# Tuning a minibinder against malonate decarboxylase acyl carrier protein

The target was the acyl carrier protein of malonate decarboxylase from Klebsiella pneumoniae. Its site consisted mainly of a helix near the C-terminus and the loops beside it.

Target sequence: MEQITLSFPASRALSGRALAGVVGSGDMEVLYTAAQSATLNVQITTSVDNSQARWQALFDRLNLINGLPAGQLIIHDFGATPGVARIRIEQVFEEAAHA

Starting minibinder, 86 residues: DERRREFERRKRELLEEFRRSIGRASPRERAIAEALYDASSDAEVGNPRAARQLISALRDAARKWRSPALREQARELVRLFEELLQ

Computed backbone of the complex, before any changes:
């Protein structure tokens, strides 16, 4: 599996931690941990080679839609489609926003 | 070919209903619902793995949504995509 590290300016703050993803489903697992920082730091372990540009584009789109929250996002990806990856990430942000 | 056309027609109809329900959703529900709308719109007949991932995401969202309309539309979309797996 390949490791990818990304960092983005954060435009909002959340609190707590949230986990999204389905054990055994074969899409992805996402863990978000809020932090007092200027950035969202993203660490991705993925079964899809050479996918850094795809992940960059995904987060750029998420940033355009709603902005990104400060903290750390840890992703274990097993070949989620771009649409499902977006959903899983939005789920952890939504969960953290309503904790 | 006829089956593909029927699937796309039913998908379009369900997505129109879903879009209307999104318009009445809370801002918090709307972000996930719009992501699910986009993913459902892009789903193709020949990709069962993508269908399984989408079904899982729809079911997870439906369990958490408070809007009865959104929950019903998610269940209808799940039924549609389950047909791709048969």
């Amino acid at each position: 599996m390949e490791q990818i590290t990304l960092s983005f300016p954060a435009s909002r703050a959340l609190s707590g931690r949230a986990l999204a993803g389905v054990v055994g489903s074969g899409d992805m697992e996402v863990l978000y941990t809020a932090a007092q920082s200027a950035t969202l730091n993203v660490q991705i372990t993925t079964s899809v080679d050479n996918s850094q540009a795809r992940w960059q584009a995904l987060f750029d789109r998420l940033n355009l839609i709603n902005g990104l929250p400060a903290g750390q996002l840890i992703i274990h990806d097993f070949g989620a489609t771009p649409g499902v990856a977006r959903i899983r990430i939005e789920q952890v942000f939504e969960e953290a926003a309503h904790a | 070919d006829e089956r593909r056309r029927e699937f796309e027609r039913r998908k379009r109809e369900l997505l129109e209903e879903f879009r209307r329900s999104i318009g009445r959703a809370s801002p918090r529900e709307r972000a996930i619902a719009e992501a699910l709308y986009d993913a459902s719109s892009d789903a193709e007949v020949g990709n069962p793995r993508a269908a399984r991932q989408l079904i899982s995401a729809l079911r997870d969202a439906a369990r958490k949504w408070r809007s009865p309309a959104l929950r019903e539309q998610a269940r209808e979309l799940v039924r549609l995509f389950e047909e791709l797996l048969q």

The binder's second and third helices lay against the site, where the target's hydrophobic Val84 and Ile87 sat among its charged Arg86, Arg88, Glu90 and Glu94. Each round changed the binder and compared the result with the running best. All structures and outcomes were computed, and none was tested by experiment.

## Round 1: Ile32 to Val, Gly46 to Asp, Arg59 to Glu

Binder Ile32, in helix 2, rested against target Glu90, Gln91 and Glu94, while binder Gly46 and Arg59 had no lasting target contact. Checked in silico, the changes looked like an upgrade and were kept.

Val32 held the same partners with a smaller side chain. Binder Ala35 gained target Ile87 and binder Trp65 hydrogen-bonded to target Glu94, although binder Ala39 and Arg49 lost contacts. The helix may have settled more comfortably, but no single change could be credited.

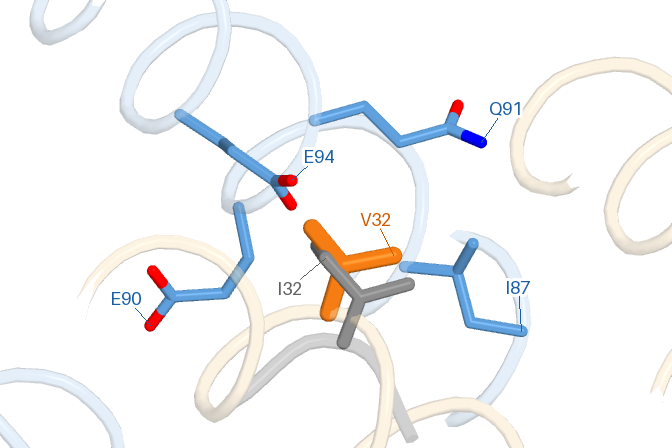
Ile32 to Val beside target Ile87, Glu90, Gln91 and Glu94, with the old side chain gray, the new one orange and target residues blue. Here and below, any dashes link polar atoms that lie close in one sampled model; the text counts only contacts that most of the models share.

## Round 2: Arg49 to Thr

Binder Arg49, in helix 3, grazed target Ser25 and Gly26. When it came to threonine here, predicted binding stayed about where it was, so arginine remained.

Thr49 made no steady contact, suggesting that the arginine's light touch had contributed little.

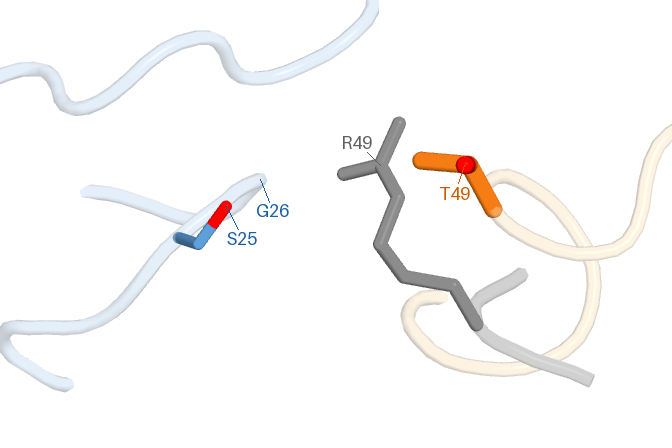
Arg49 to Thr near target Ser25 and Gly26.

## Round 3: Ala35 to Asn, Glu44 to Gly, Trp65 to Arg

Binder Ala35, in helix 2, nestled against target Arg86 and Ile87. In the binder's loops, Glu44 had no steady partner and Trp65 bonded to target Glu94. The takeaway was that modelled binding held steady, and the changes were dropped.

The binder shifted position. Asn35 hydrogen-bonded to target Arg86, Gly44 brushed target Thr81 and Arg65 met target Glu95, but binder Val32 lost its packing. Gains and losses may have cancelled.

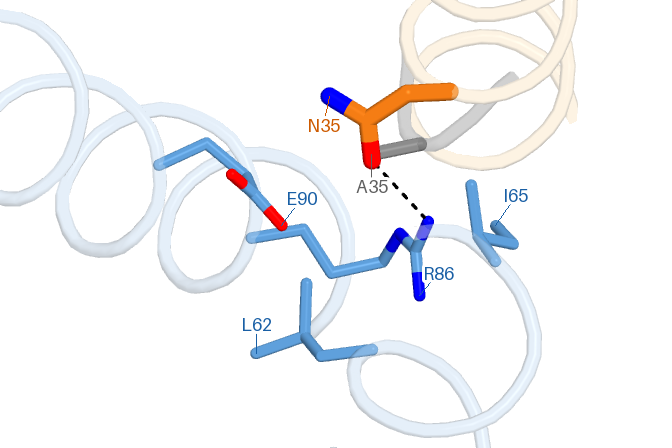
Ala35 to Asn near target Arg86 and Glu90, with the old binder laid onto the new pose.

## Round 4: Ser26 to Ala, Ala50 to Glu, Ala62 to Leu

Binder Ser26 lay in a loop, and Ala50 and Ala62 in helix 3, all without steady target contact. The binder carrying these changes outperformed the running best in predicted binding and replaced it.

Only Glu50 reached the target, lightly touching its Thr81. That hardly explained the gain, though alanine and leucine might have helped the binder's own fold.

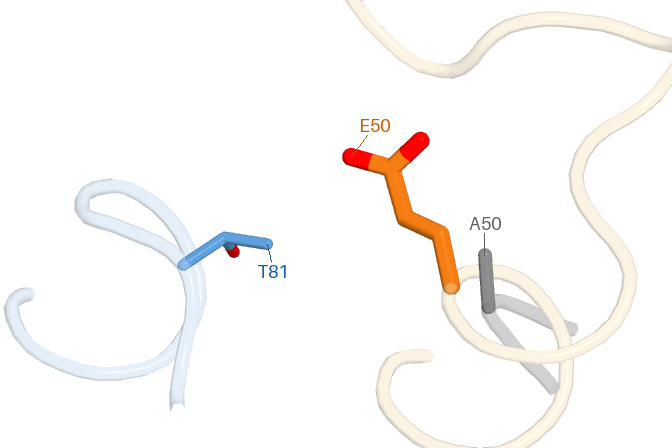
Ala50 to Glu beside target Thr81.

## Round 5: Arg49 to Glu

Binder Arg49 still only skimmed target Ser25 and Gly26. Checked in silico, the charge reversal looked like a slight upgrade and was carried forward.

Glu49 packed against target Ser25. Binder Gln53 moved its hydrogen bond from the target's Gly26 backbone to that of Ser25, and gained contact with target Asp27. The benefit may have reflected local fit more than charge.

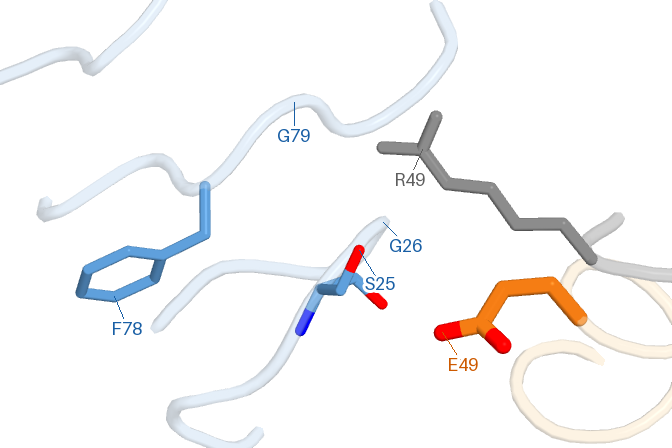
Arg49 to Glu near target Ser25, Gly26, Phe78 and Gly79.

## Round 6: Glu29 to Trp, Ala35 to Ser, Leu36 to Met

Along binder helix 2, Glu29 grazed target Glu94, Ala35 touched target Arg86 and Ile87, and Leu36 leaned on that same isoleucine. With these changes, computed binding got worse, and they were discarded.

Trp29 lay against target Glu94, and Ser35 and Met36 retained target Ile87. However, target Arg86 lost both its contact with position 35 and its salt bridge to binder Asp38, plausibly outweighing the added packing.

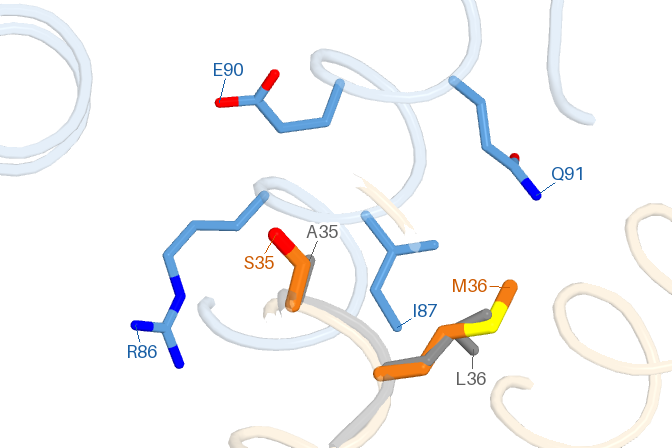
Ala35 to Ser and Leu36 to Met against target Arg86, Ile87, Glu90 and Gln91.

## Round 7: Ala31 to Arg, Leu36 to Phe, Leu54 to Phe

Binder Ala31 brushed target Asn66 and Glu90. Target Ile87 supported binder Leu36 and just reached binder Leu54. The takeaway was that predicted binding deteriorated sharply, so the running best stood.

Both phenylalanines contacted target Ile87, but Arg31 came close to the like charge of target Arg12, and binder Ser56 lost its hydrogen bond to target Arg88. Repulsion, aromatic crowding or both could have been responsible.

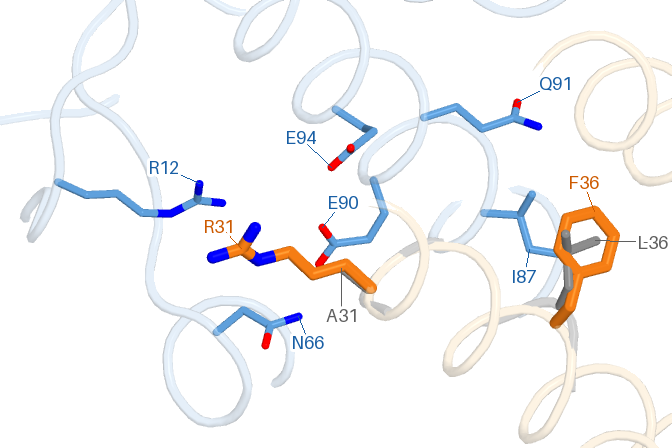
Ala31 to Arg and Leu36 to Phe near target Arg12, Asn66, Ile87 and Glu90.

## Round 8: Ala35 to Trp, Ser56 to Trp, Trp65 to Asn

Binder Ala35 sat against target Arg86 and Ile87, while binder Ser56 and Trp65 hydrogen-bonded to target Arg88 and Glu94, respectively. This variant fell far below the running best in modelled binding and was rejected.

It could not be placed reliably on the target, leaving its contacts unknown. Tryptophan probably needed more room than one or both small residues had occupied.

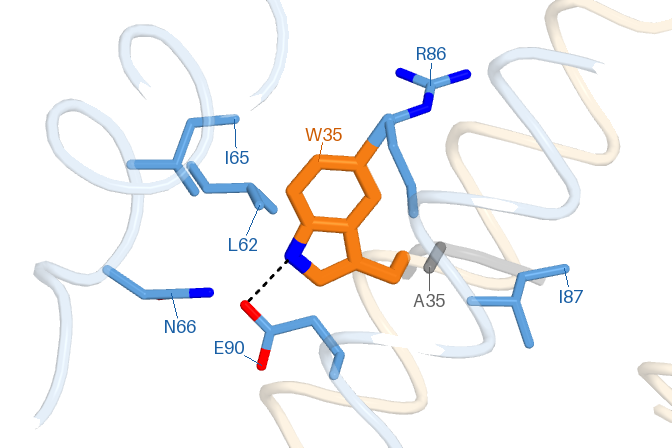
Ala35 to Trp near target Ile65, Asn66, Arg86 and Ile87.

## Round 9: Pro27 to Glu, Ser40 to Thr, Ala69 to Gly

Binder Pro27 and Ser40, in helix 2, and Ala69, in helix 4, had no lasting target partners. Checked in silico, the set looked like an upgrade and was adopted.

The replacements made no steady contacts either, so the interface offered no explanation.

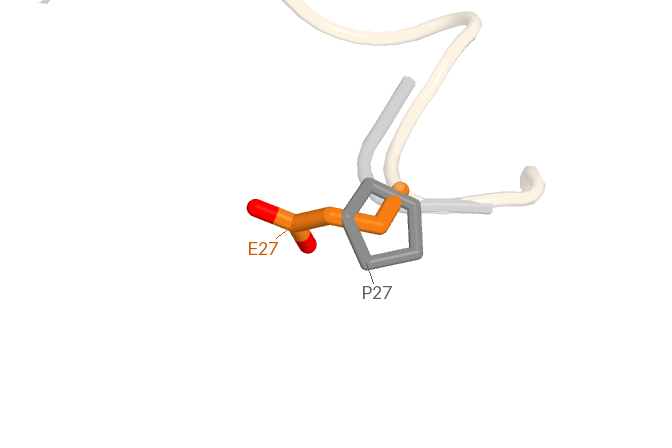
Pro27 to Glu, with no target residue close enough to draw.

## Round 10: Ala35 to Asn

Binder Ala35, still tucked against target Arg86 and Ile87, was now changed alone. When it came to asparagine this time, predicted binding got far worse, and alanine stayed.

Asn35 hydrogen-bonded to target Arg86, but that arginine lost its salt bridge to binder Asp38, and binder Glu50 lost a hydrogen bond to target Thr81. The larger side chain apparently disturbed this arrangement. In round 3, different surrounding residues and a shifted pose may have accommodated it.

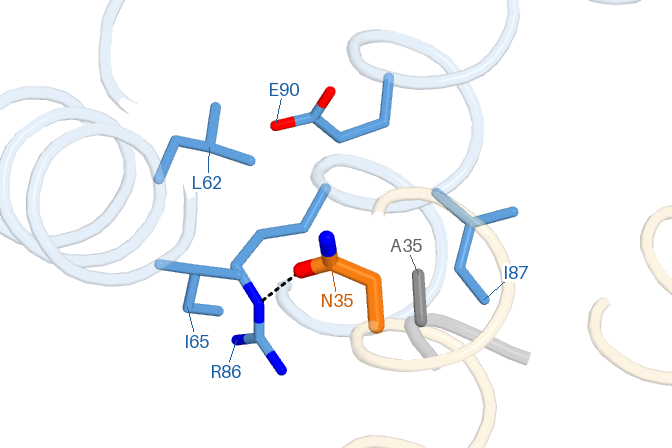
Ala35 to Asn beside target Ile65, Arg86, Ile87 and Glu90.

## Round 11: Arg4 to Ala, Glu49 to Arg

Binder Arg4, in helix 1, had no steady target contact, and Glu49 by now only grazed target Ser25. The takeaway was that computed binding improved, and both changes were kept.

The restored Arg49 rested on target Gly26, while Ala4 stayed off the interface. Since round 5 had slightly favored glutamate, either the preference at position 49 depended on context or Ala4 helped indirectly.

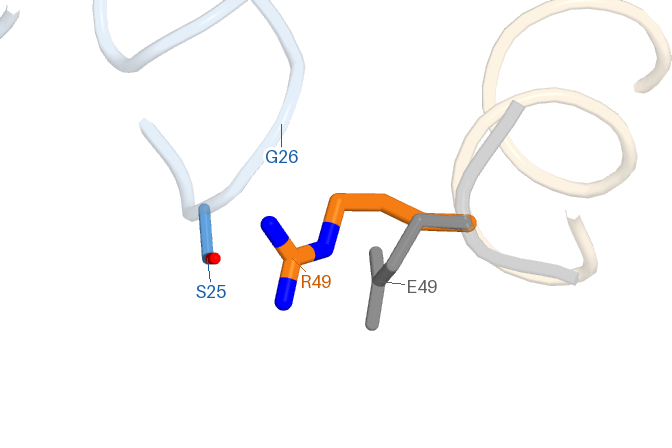
Glu49 to Arg beside target Ser25 and Gly26.

## Round 12: Ser21 to Ala, Glu29 to Asp, Thr40 to Val

Of these binder residues, only Glu29 reached the target, skimming its Glu94. The binder carrying the changes slightly underperformed the running best in predicted binding and was set aside.

Asp29 put its negative charge near target Glu94, and binder Arg49 and Ala57 lost contacts. Ala21 and Val40 found no partners. Mild repulsion was one possible cause.

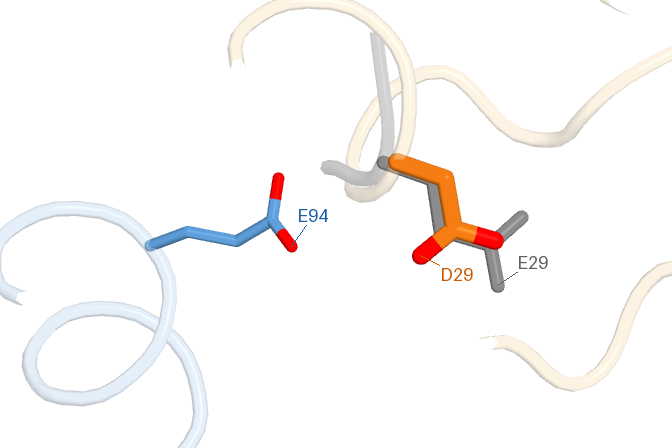
Glu29 to Asp beside target Glu94.

## Round 13: Leu36 to Val, Gln53 to Tyr

Binder Leu36 touched target Ile87. Binder Gln53, in helix 3, hydrogen-bonded to the target's Gly26 backbone and lay against its Gly26, Asp27 and Val84. Checked in silico, the pair looked like a large downgrade and was dropped.

Val36 kept its partner and Tyr53 bonded to the target's Ser25 backbone, but binder Arg49 lost its packing and binder Glu50 its hydrogen bond. The ring may have displaced these neighbors, or valine may have covered target Ile87 less well.

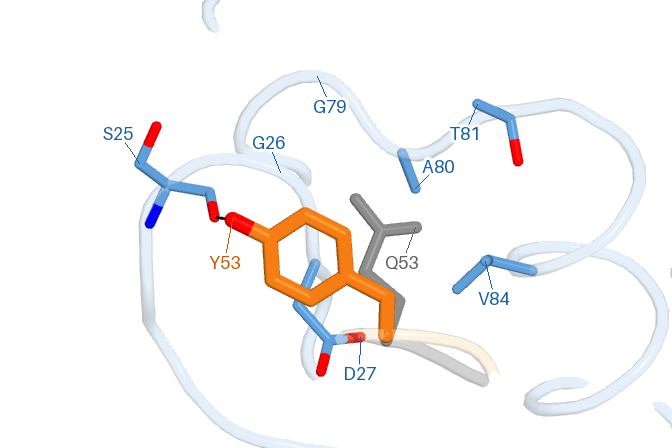
Gln53 to Tyr among target Ser25, Gly26, Asp27, Thr81 and Val84.

## Round 14: Asp38 to Tyr, Glu50 to Thr, Asp60 to Thr

Binder Asp38 and Asp60 formed salt bridges with target Arg86 and Arg88, respectively, and binder Glu50 hydrogen-bonded to target Thr81. With these acids replaced, modelled binding got much worse, so they stayed.

Tyr38 and Thr60 only brushed the arginines, and Thr50 lost touch with the target. Neutral side chains cannot form salt bridges, which likely explained much of the decline.

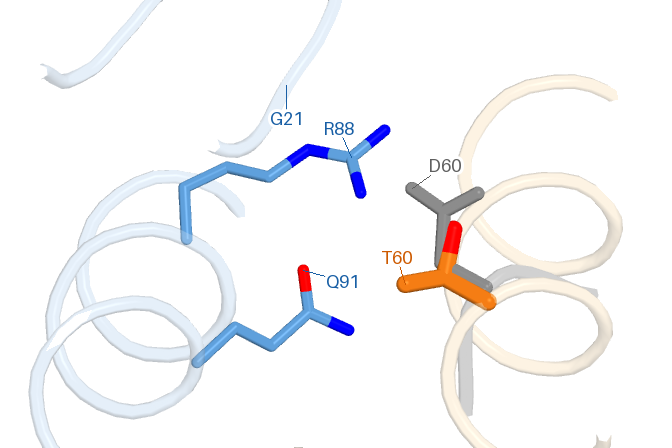
Asp60 to Thr near target Gly21, Arg88 and Gln91.

## Round 15: Val32 to Lys, Asp38 to Trp, Gln53 to Leu

Binder Val32 touched target Glu90, Gln91 and Glu94, Asp38 paired with target Arg86, and Gln53 bonded to target Gly26. The takeaway was that predicted binding deteriorated steeply, and nothing was kept.

No trustworthy placement emerged. Tryptophan and leucine could not reproduce the old polar pairings, and lysine may have fitted poorly, but these effects were inseparable.

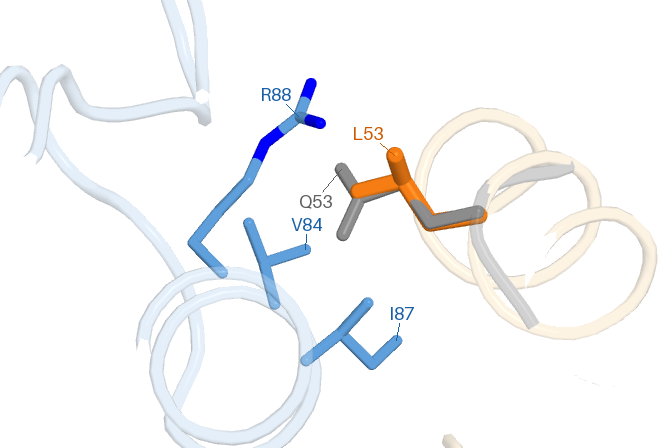
Gln53 to Leu near target Val84, Ile87 and Arg88, with the old binder laid onto the new pose.

## Round 16: Val45 to Ala

Binder Val45 sat in a loop without a steady target partner. The alanine variant roughly matched the running best in computed binding and was not adopted.

Ala45 also stayed clear of the target, consistent with a tolerant position, although binder Gln53 rearranged some contacts.

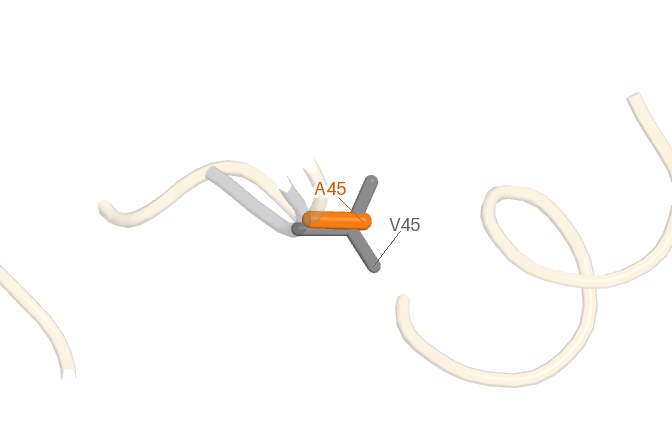
Val45 to Ala, with no target residue near enough to draw.

## Round 17: Ala25 to Val, Thr40 to Ser, Glu50 to Ala

Binder Ala25 and Thr40 had no lasting target contacts, whereas Glu50 touched and hydrogen-bonded to target Thr81. Checked in silico, the set looked like a major downgrade and was discarded.

None of the new residues engaged the target, and binder Arg49 and Gln53 lost packing. Removing the glutamate was the likeliest cause, though it was never tested alone.

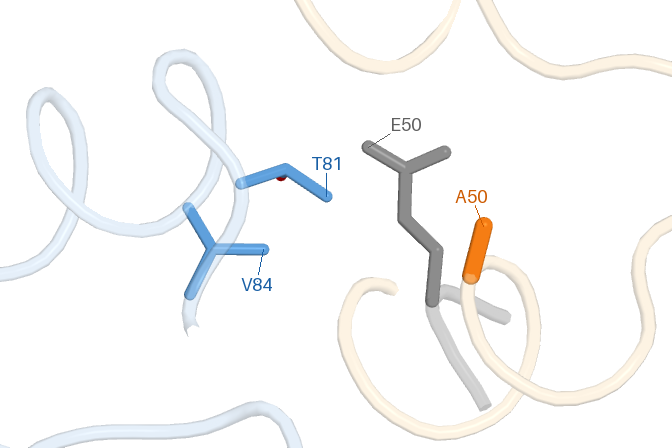
Glu50 to Ala near target Thr81 and Val84.

## Round 18: Val32 to Lys, Ala35 to Trp, Ser56 to Asp

Binder Val32 and Ala35 lay along the target helix from Arg86 to Glu94, and binder Ser56 bonded to target Arg88. When it came to these changes, predicted binding got far worse, and the running best stood.

The model gave no dependable placement. Lys32 and Trp35 had each appeared in an earlier variant with that problem, hinting at limited room along helix 2.

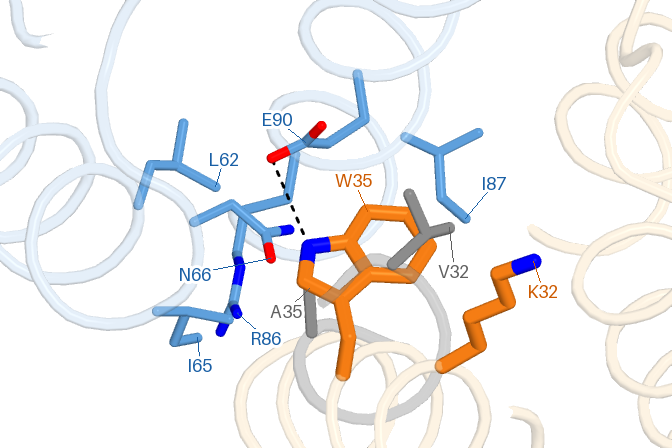
Ala35 to Trp and Val32 to Lys near target Arg86, Ile87 and Glu90, with the old binder laid onto the new pose.

## The final design

The overall best came from round 11, with a confidently modelled interface and far better predicted binding than the start. It carried the changes from rounds 1, 4 and 9, plus Arg4 to Ala. Position 49 had returned to arginine.

Final sequence: DERAREFERRKRELLEEFRRSIGRAAERERAVAEALYDATSDAEVDNPREARQLISALEDALRKWRSPGLREQARELVRLFEELLQ

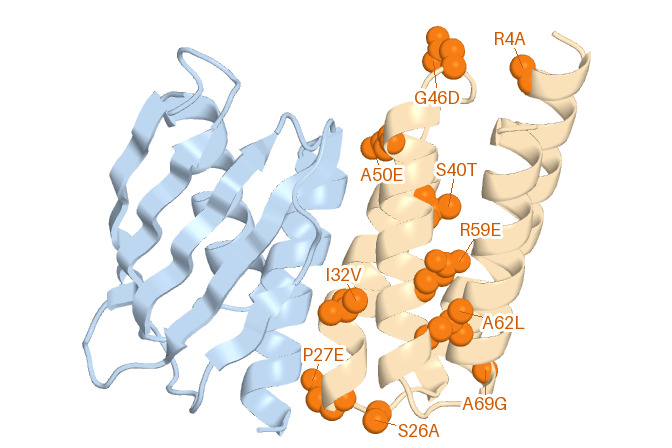
The final complex, with the target pale blue, the binder pale orange and side chains that differ from the start as orange spheres.

## What this target wants from a binder

The predictions favored compact nonpolar side chains on binder helix 2: Val32 against target Glu90, Gln91 and Glu94, Ala35 and Leu36 on target Ile87, and Ala39 over target Gly83. Around that patch they favored acids at binder positions 38 and 60, paired with target Arg86 and Arg88.

Hydrogen bonds completed the modelled interface, joining binder Glu50 to target Thr81, binder Gln53 to the target's Gly26 backbone, binder Ser56 to target Arg88, and binder Arg28 to target His98. Binder positions 45 and 49 tolerated the replacements tried.

The predictions disfavored enlarging binder Ala35 in this pose. Less certainly, because the changes came in groups, they also disfavored removing the interface acids, crowding the contact face with aromatic rings, and placing like charges near target Arg12 or Glu94.